Designing a nanobody against a DUF3316 protein

The target is a DUF3316 domain-containing protein from an uncultured Psychromonas species, and the sequence here may be just one domain of it. The binder is a nanobody of 124 residues. Every structure and every effect on binding below comes from computation, with nothing measured.

Target sequence: MRMTTIKTALIASTMAILSTQAFASNTTTHQATRVVPTADMTSKAAAYDLAFDKLAILKTASPTELNNDLGRVAVNYPNSVELNDGAYITVAEKMNANGNTVYTGLVNVSVTFDMAD

Starting nanobody: EVQLVESGGGLVQPGGSLRLSCAASGRTFSRYAMGWYRQAPGKGRELVAGIRSDGDTLGYADSVKGRFTISRDNAKNTLYLQMNSLRPEDTAVYYCAFLPLFGSSSSGGSADYWGQGTLVTVSS

Predicted complex (target, then binder):
Amino acid sequence: MRMTTIKTALIASTMAILSTQAFASNTTTHQATRVVPTADMTSKAAAYDLAFDKLAILKTASPTELNNDLGRVAVNYPNSVELNDGAYITVAEKMNANGNTVYTGLVNVSVTFDMAD
Amino acid sequence: EVQLVESGGGLVQPGGSLRLSCAASGRTFSRYAMGWYRQAPGKGRELVAGIRSDGDTLGYADSVKGRFTISRDNAKNTLYLQMNSLRPEDTAVYYCAFLPLFGSSSSGGSADYWGQGTLVTVSS
Repeated sequence: MRMTTIKTALIASTMAILSTQAFASNTTTHQATRVVPTADMTSKAAAYDLAFDKLAILKTASPTELNNDLGRVAVNYPNSVELNDGAYITVAEKMNANGNTVYTGLVNVSVTFDMAD
Repeated sequence: EVQLVESGGGLVQPGGSLRLSCAASGRTFSRYAMGWYRQAPGKGRELVAGIRSDGDTLGYADSVKGRFTISRDNAKNTLYLQMNSLRPEDTAVYYCAFLPLFGSSSSGGSADYWGQGTLVTVSS
């Protein structure tokens, strides 16, 4: 094969490889982090308790429920959403407009999901 | 879809009692913490009482402690609020809610899960 023909053959081989790899590697895996607040509570202990309940619900949610609850991180493959290890809870103390102290539980999670490329 | 139906409100004299009920559907009731909110005329909604999925209390607003009791029956998918020693300032529309559904990143999620409420009027 001459130099020009070799380039043409490599392009054809690359196109066949890309076709095969496109079917085999249509998706890529991504991660996202989310902070999901709970209802405000009048005590820090109650805010932690509610956030713990919310995290337990997220851990047992279906992939599509998890995706919806976390703001639809996965558009193309909502069933690919999985909750990663290492979730944690924090509590934000704030003063509302009436001057009352309230506590917001914050569920900190990360997820893995697939996207089309 | 989440549906919440409150009932048991009415007109009562000061010092009287009422028991509110909330029928909940669209999620597995026994897995969720629940709460009662109230909204007096011209005011925002406020949390009155919360209860864990297992029946332990999350707490009460200071204004109702010792007078109101939150409870649940997971077999009947029903939340209750026993209100005793009612005062005129307890006059409000009362709403139940799935507490863990608040604060979703979809901005209307918690607001989309309100029922019509049940009116409690405490007047002599």

Residues are numbered sequentially along each chain, without an antibody numbering scheme. The site on the target combines a strand and loop running from Arg34 to Met41, a helical face bearing Asp49, Leu50, Asp53, Lys54 and Ile57, and a further helical stretch with Glu65 and Asp69.

At the start, the nanobody's CDR3 loop lays Leu99, Pro100 and Phe102 across the target's Ala39 and the helical face. CDR1 reaches target Ile57 and Thr60, while Leu58 in CDR2 and Leu47 in the framework rest on target Met41. All mutations are in the nanobody, and each mutant is compared with the parent sequence, meaning the best design so far.

1. What happens with Leu99 to Ile, Pro100 to Tyr and Ser105 to Ile, all in CDR3? Computed binding falls sharply, and the model cannot place the mutant reliably. In the parent sequence, Leu99 packs against target Ala39 and Leu50, and Pro100 against target Leu50, Lys54 and Ile57, while Ser105 is peripheral. Reshaping two central side chains at once may spoil the fit.

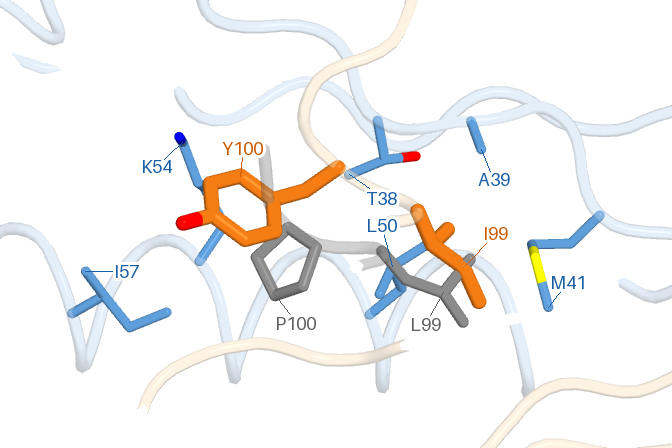
Pro100 to Tyr and Leu99 to Ile near target Ala39, Leu50 and Lys54, with old side chains gray, new ones orange and target residues blue. Each close-up shows one of several predicted models, with close polar atoms joined by dashes; the text goes by what most predictions agree on, which may be fewer bonds.

2. How about Tyr32 to Trp in CDR1, Arg52 to Tyr in CDR2 and Leu99 to Phe in CDR3? By the model, this mutant is far less likely to bind, and no dependable pose emerges. Tyr32 had rested on target Ile57, and Arg52 only grazed target Asp49 and Asp53. Larger rings at 32 and 99 could crowd snug contacts, though no single mutation can be blamed.

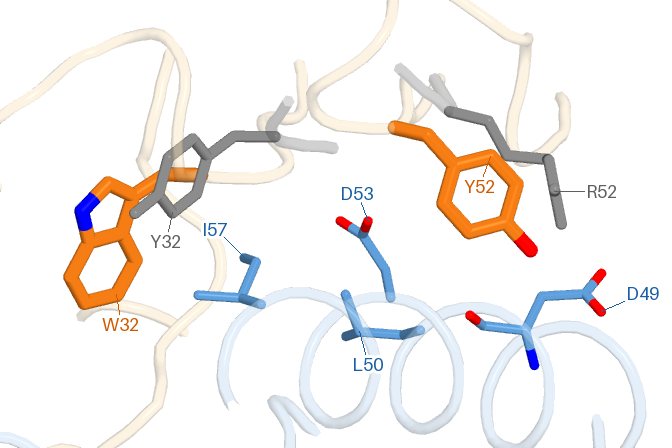
Arg52 to Tyr and Tyr32 to Trp beside target Asp49, Asp53 and Ile57.

3. What do Pro100 to Arg, Gly103 to Leu and Ser104 to His do in CDR3? Computed binding stays about level, so the parent sequence is kept. In a shifted pose, Arg100 forms a salt bridge with target Asp69 but sits near the like charge of target Lys54. Leu103 packs on target Val36 and Leu70, and His104 hardly touches anything. The nanobody's Arg31 and Phe102 lose their hydrogen bonds, so gains and losses seem to cancel.

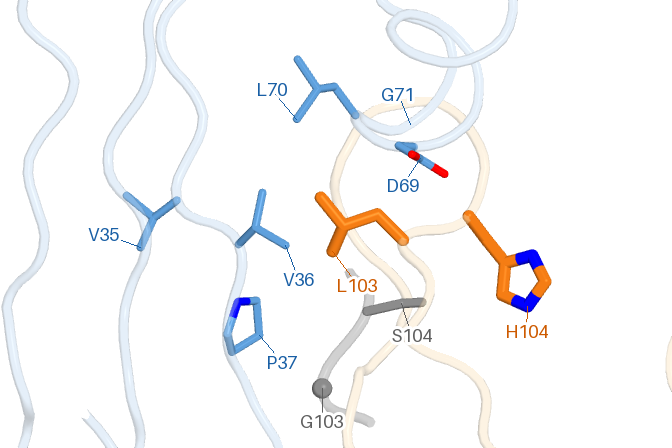
Gly103 to Leu and Ser104 to His near target Val36, Leu70 and Gly71, with the old binder laid onto the new pose.

4. What comes of Ser106 to Gly, Gly109 to Asp and Ser110 to Pro, further along CDR3? Computed binding goes up, and this mutant becomes the parent sequence. None of these positions holds a steady contact before or after, so their own contacts do not explain the gain. The pose moves and the nanobody's Arg52 now packs on target Asp49, perhaps because the loop prefers a different shape.

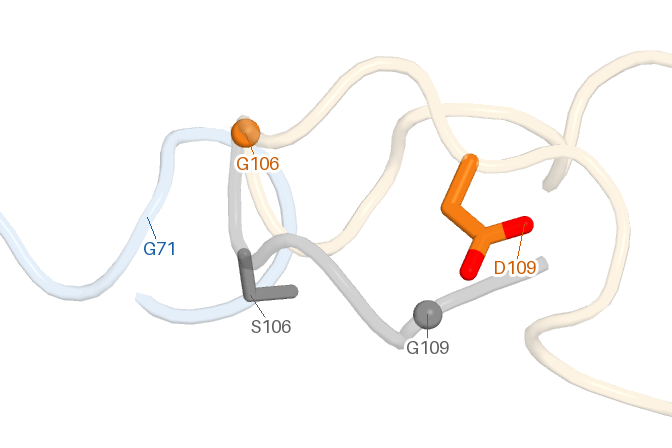
Ser106 to Gly and Gly109 to Asp with target Gly71, the old binder laid onto the new pose.

5. And Pro100 to Leu with Phe102 to Asp, both in CDR3? Computed binding rises greatly, and both mutations are carried forward. Leu100 packs along target Leu50, Asp53 and Lys54. As the pose shifts, the nanobody's Leu99 packs on target Ala39 and makes a backbone-to-backbone hydrogen bond with it, while the backbone of Leu101 bonds to target Lys54. Asp102 gives up packing on target Ala39 and lies near the like charge of target Asp69, which looks unhelpful. Removing the rigid proline may be what lets the backbone settle.

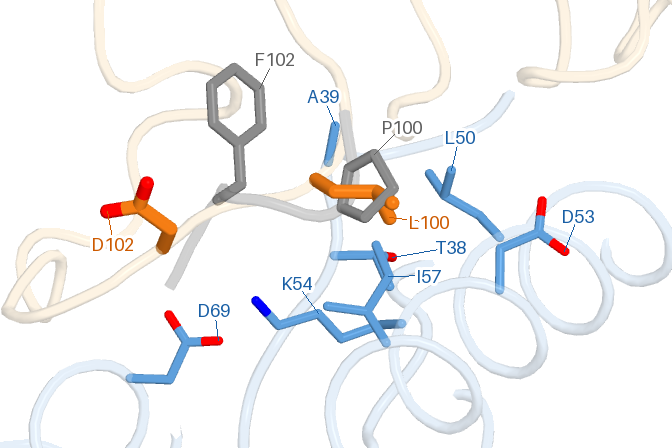
Pro100 to Leu and Phe102 to Asp among target Ala39, Leu50, Asp53, Lys54 and Asp69.

6. What follows from Arg31 to Asp in CDR1 and Arg52 to Ser in CDR2? The mutant is much less likely to bind, by the model, which finds no convincing pose. Arg31 had packed on target Ile57, and Arg52 had formed salt bridges with target Asp49 and Asp53. Serine is too short to stand in for that arginine, and an added negative charge probably suits this acidic site poorly.

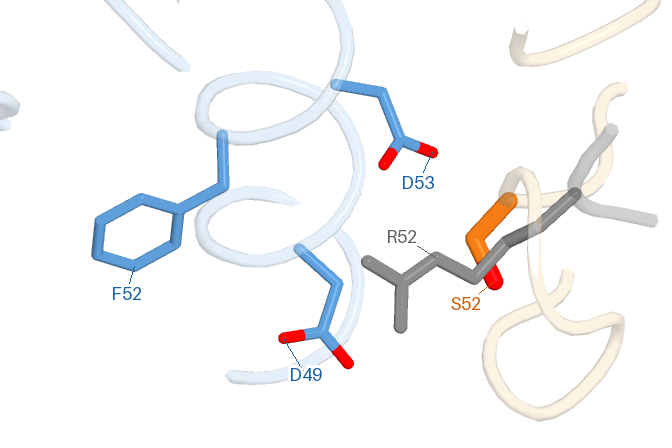
Arg52 to Ser beside target Asp49 and Asp53.

7. Where do Tyr32 to Val in CDR1, with Leu99 to Ile and Leu101 to Asn in CDR3, lead? Computed binding drops steeply, leaving no trustworthy pose. Valine has less reach toward target Ile57 than tyrosine. Isoleucine branches next to the backbone, which might disturb the way Leu99 bonds to target Ala39 and packs on target Met41 and Leu50. Leu101 had bonded to target Lys54 through its backbone, so the part its side chain plays is unclear.

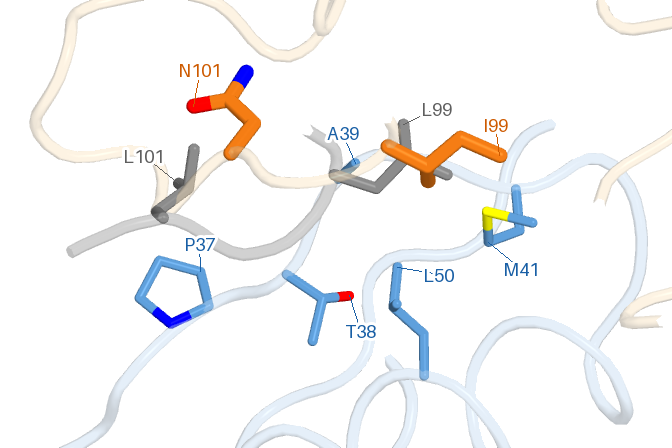
Leu101 to Asn and Leu99 to Ile near target Pro37, Ala39, Met41 and Leu50.

8. What if Tyr32 to Asn in CDR1 joins Leu99 to Ile and Ser104 to Asp in CDR3? The model rates binding far less likely and settles on no clear pose. Ser104 had only brushed target Asn68. The likelier causes are the loss of the ring lying on target Ile57 and the altered shape against target Ala39 and Leu50, but the two cannot be separated.

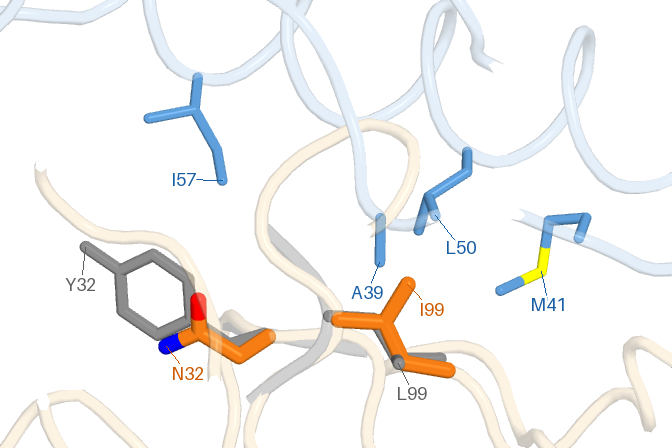
Leu99 to Ile and Tyr32 to Asn near target Ala39, Leu50 and Ile57, with the mutant laid onto the earlier design's pose.

9. How does the nanobody respond to Arg31 to Ile in CDR1 and Leu58 to Ile in CDR2? Computed binding goes far down, with no reliable placement. Arg31 had lain against target Ile57, and the nanobody's Leu58 against target Ala46 and Leu50. Isoleucine could in principle serve either nonpolar contact, so the loss may reflect its shape or the missing positive charge.

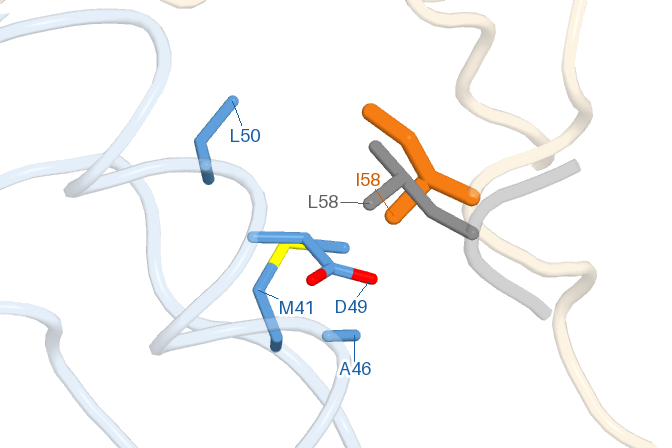
Leu58 to Ile beside target Met41, Ala46, Asp49 and Leu50.

10. What is the effect of Leu100 to Pro, Asp102 to Phe and Pro110 to Asp in CDR3? Binding becomes much less likely in the model. Phe102 replaces a charge repulsion with packing on target Val36, Leu58 and Asp69, and position 110 still touches target Ala39. However, Pro100 keeps only a backbone hydrogen bond to target Lys54 in place of leucine's packing, and the shifted pose breaks the bond from the nanobody's Leu99 to target Ala39. Those central losses appear to outweigh the new contacts.

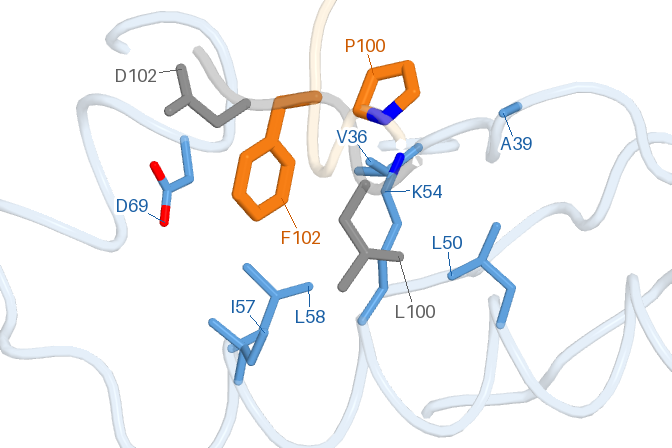
Leu100 to Pro and Asp102 to Phe among target Val36, Leu50, Lys54, Leu58 and Asp69.

11. What about Arg52 to Ser in CDR2, plus Leu99 to Phe and Leu101 to Glu in CDR3? Computed binding plunges, and the pose is left uncertain. The mutant removes the arginine that paired with target Asp49 and Asp53, puts a bulky ring where leucine fitted against target Ala39, and adds an acid where the backbone bonded to target Lys54. Any of these could contribute.

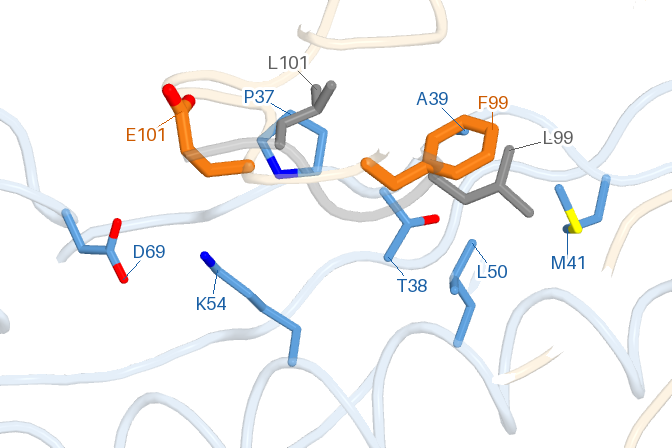
Leu101 to Glu and Leu99 to Phe near target Ala39, Leu50 and Lys54, with the mutant laid onto the earlier design's pose.

12. What do Leu100 to Pro and Pro110 to Asp do when position 102 is left alone? Computed binding goes down by a wide margin. Pro100 packs on target Leu50 and Lys54 but misses Asp53, and Asp110 leaves target Ala39. The pose moves, and the nanobody's Leu99 and Leu101 lose their backbone hydrogen bonds. So this pair is damaging without Phe102, although the share of each mutation remains unknown.

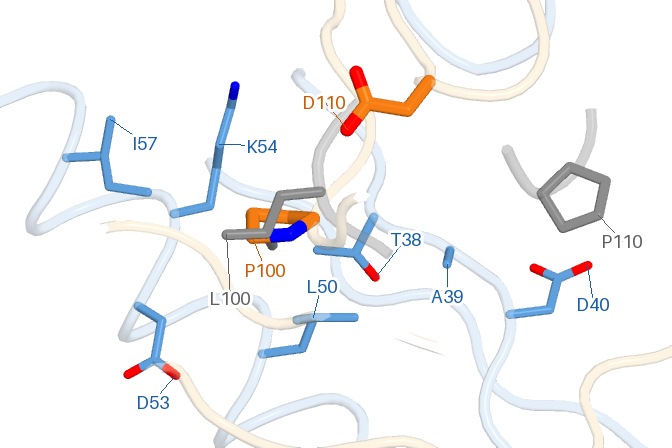
Leu100 to Pro and Pro110 to Asp near target Ala39, Leu50, Asp53 and Lys54.

13. How does a mutant with Arg52 to Phe in CDR2, and Leu100 to Gln and Asp102 to Gly in CDR3, fare? It is more likely to bind, by the model, and becomes the parent sequence. Phe52 trades salt bridges for packing across target Asp49, Leu50 and Asp53. Gln100 still packs on target Leu50 and Lys54, and adds hydrogen bonds to Asp53, Lys54 and the backbone of Leu50. Gly102 removes the repulsion with target Asp69. In the shifted pose, the nanobody's Arg27 pairs with that aspartate and Arg31 with target Glu65. Together these seem to outweigh the loss of Leu99's contact with target Met41 and Leu101's bond to target Lys54.

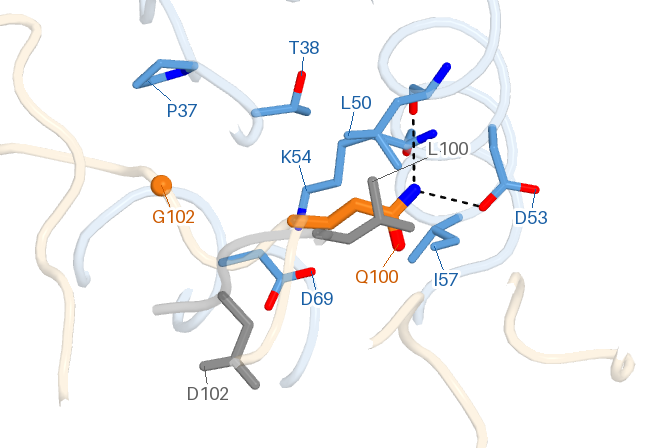
Leu100 to Gln and Asp102 to Gly among target Leu50, Asp53, Lys54 and Asp69.

14. What results from Arg31 to Tyr in CDR1, Phe52 to Asn in CDR2 and Leu99 to Val in CDR3? Computed binding declines severely, and no credible pose is found. Tyrosine cannot reproduce Arg31's salt bridges with target Glu65 and Asp69. Asparagine and valine are smaller than the residues they replace, so both may leave target Leu50 poorly covered.

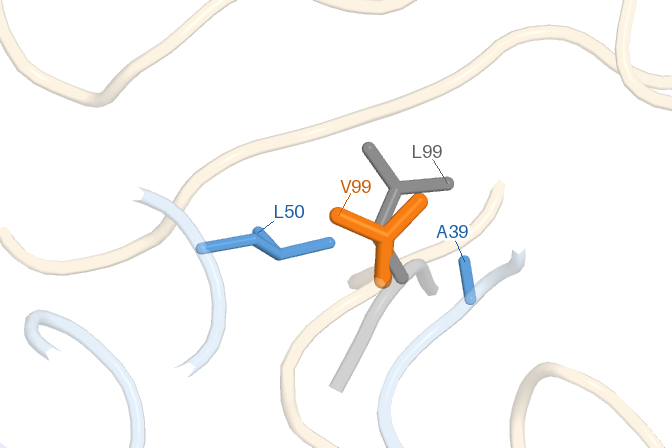
Leu99 to Val beside target Ala39 and Leu50.

15. What happens with Ala33 to Ser in CDR1 and Leu101 to Val in CDR3? The model makes this mutant far less likely to bind. Both positions had only glancing contacts, and Val101 remains marginal, while Ser33 gains a hydrogen bond to target Asp53. But the nanobody's Phe52 stops packing on target Leu50, Gln100 loses its bond to that residue's backbone, and Arg27 parts from target Asp69. A new hydrogen bond can apparently cost more nearby than it brings.

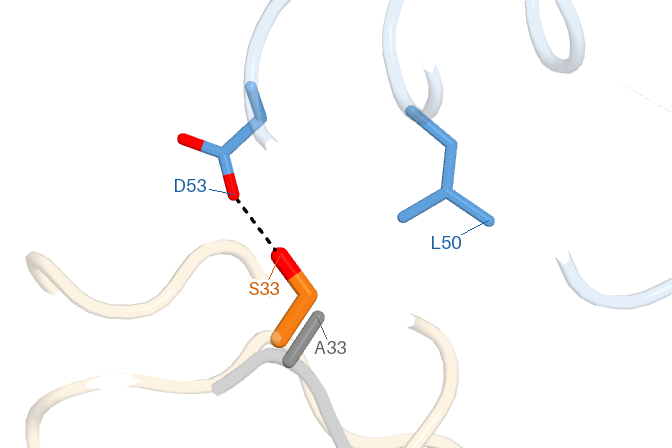
Ala33 to Ser beside target Leu50 and Asp53.

16. And Tyr32 to Asn in CDR1, Phe52 to Gly in CDR2 and Leu99 to Ile in CDR3? Computed binding sinks a long way, with no pose the model trusts. In the parent sequence, Tyr32 packs on target Ile57 and Asp69 and hydrogen-bonds to the latter, while Phe52 and Leu99 share target Leu50. Removing both rings and reshaping the leucine probably takes away too much matching surface.

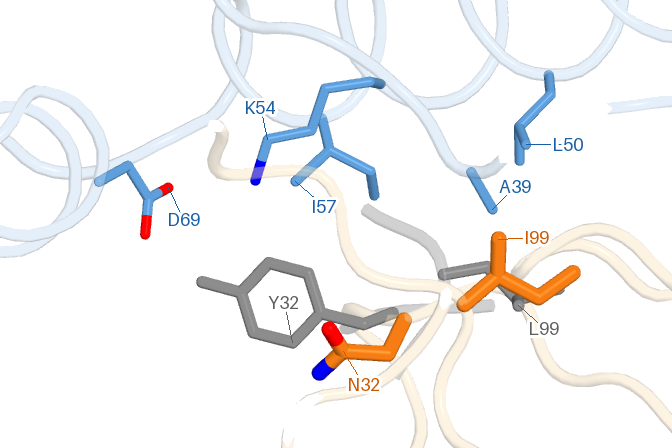
Leu99 to Ile and Tyr32 to Asn near target Ala39, Leu50, Ile57 and Asp69.

17. What comes of Arg31 to Gln in CDR1, with Gly102 to Ser and Gly103 to Tyr in CDR3? Computed binding is essentially unchanged, and the parent sequence stays. Gln31 packs on target Ile57 instead of forming salt bridges, and in the shifted pose the nanobody's Arg27 and Tyr32 lose their polar links to target Asp69. In return, Ser102 packs on that aspartate, Tyr103 bonds to its backbone and packs on target Arg34 and Leu70, and Leu101 engages target Pro37. The exchange looks roughly even.

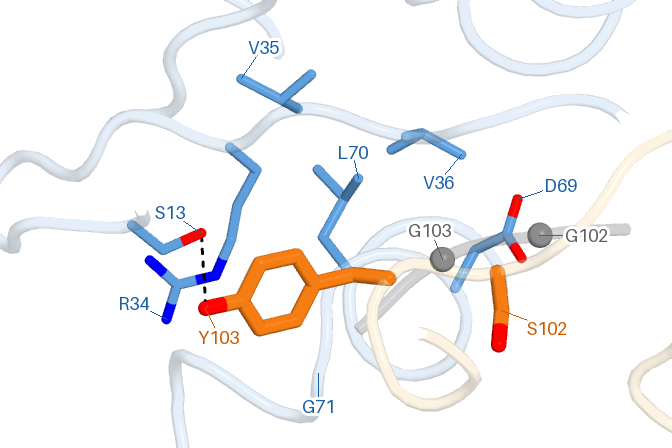
Gly103 to Tyr and Gly102 to Ser near target Arg34, Asp69 and Leu70, with the old binder laid onto the new pose.

The best design is mutant 13, which carries Phe52, Gln100, Gly102, Gly106, Asp109 and Pro110. Its computed binding is far above that of the starting nanobody, and its interface is predicted with confidence.

Final nanobody: EVQLVESGGGLVQPGGSLRLSCAASGRTFSRYAMGWYRQAPGKGRELVAGIFSDGDTLGYADSVKGRFTISRDNAKNTLYLQMNSLRPEDTAVYYCAFLQLGGSSGSGDPADYWGQGTLVTVSS

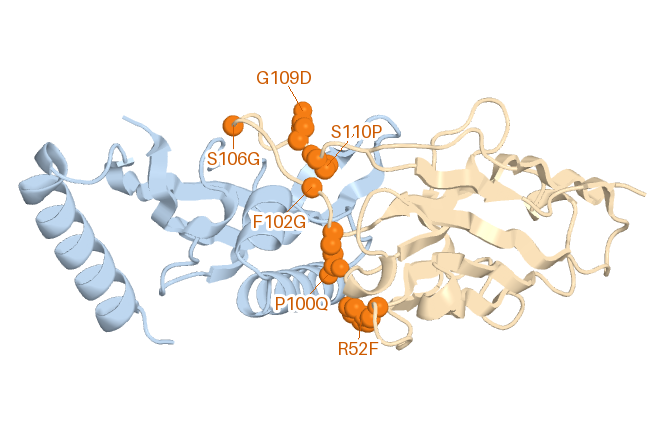
The whole final complex, with the target pale blue, the binder pale orange and side chains that differ from the start as orange spheres.

For this target, the predictions favor a binder that covers target Leu50 from several sides and meets the backbone of target Ala39. In the nanobody, that means leucine at 99, a broad or long side chain such as phenylalanine or arginine at 52, and glutamine or leucine at 100, where glutamine can both pack and hydrogen-bond along the helix. The nanobody's Leu47 and Leu58 supply nonpolar cover for target Met41, and Tyr32 spans target Ile57 and Asp69. Its Arg27 and Arg31 complement target Glu65 and Asp69, although glutamine at 31 is tolerated when CDR3 gains other contacts. A small, uncharged residue suits position 102, and 103 has room for a large one.

The predictions argue against replacing the nanobody's Leu99 or Tyr32, shrinking position 52, returning to proline at 100 together with aspartate at 110, and pairing Ser33 with Val101. Every mutation is tested in company, so these warnings apply most firmly to the combinations tried.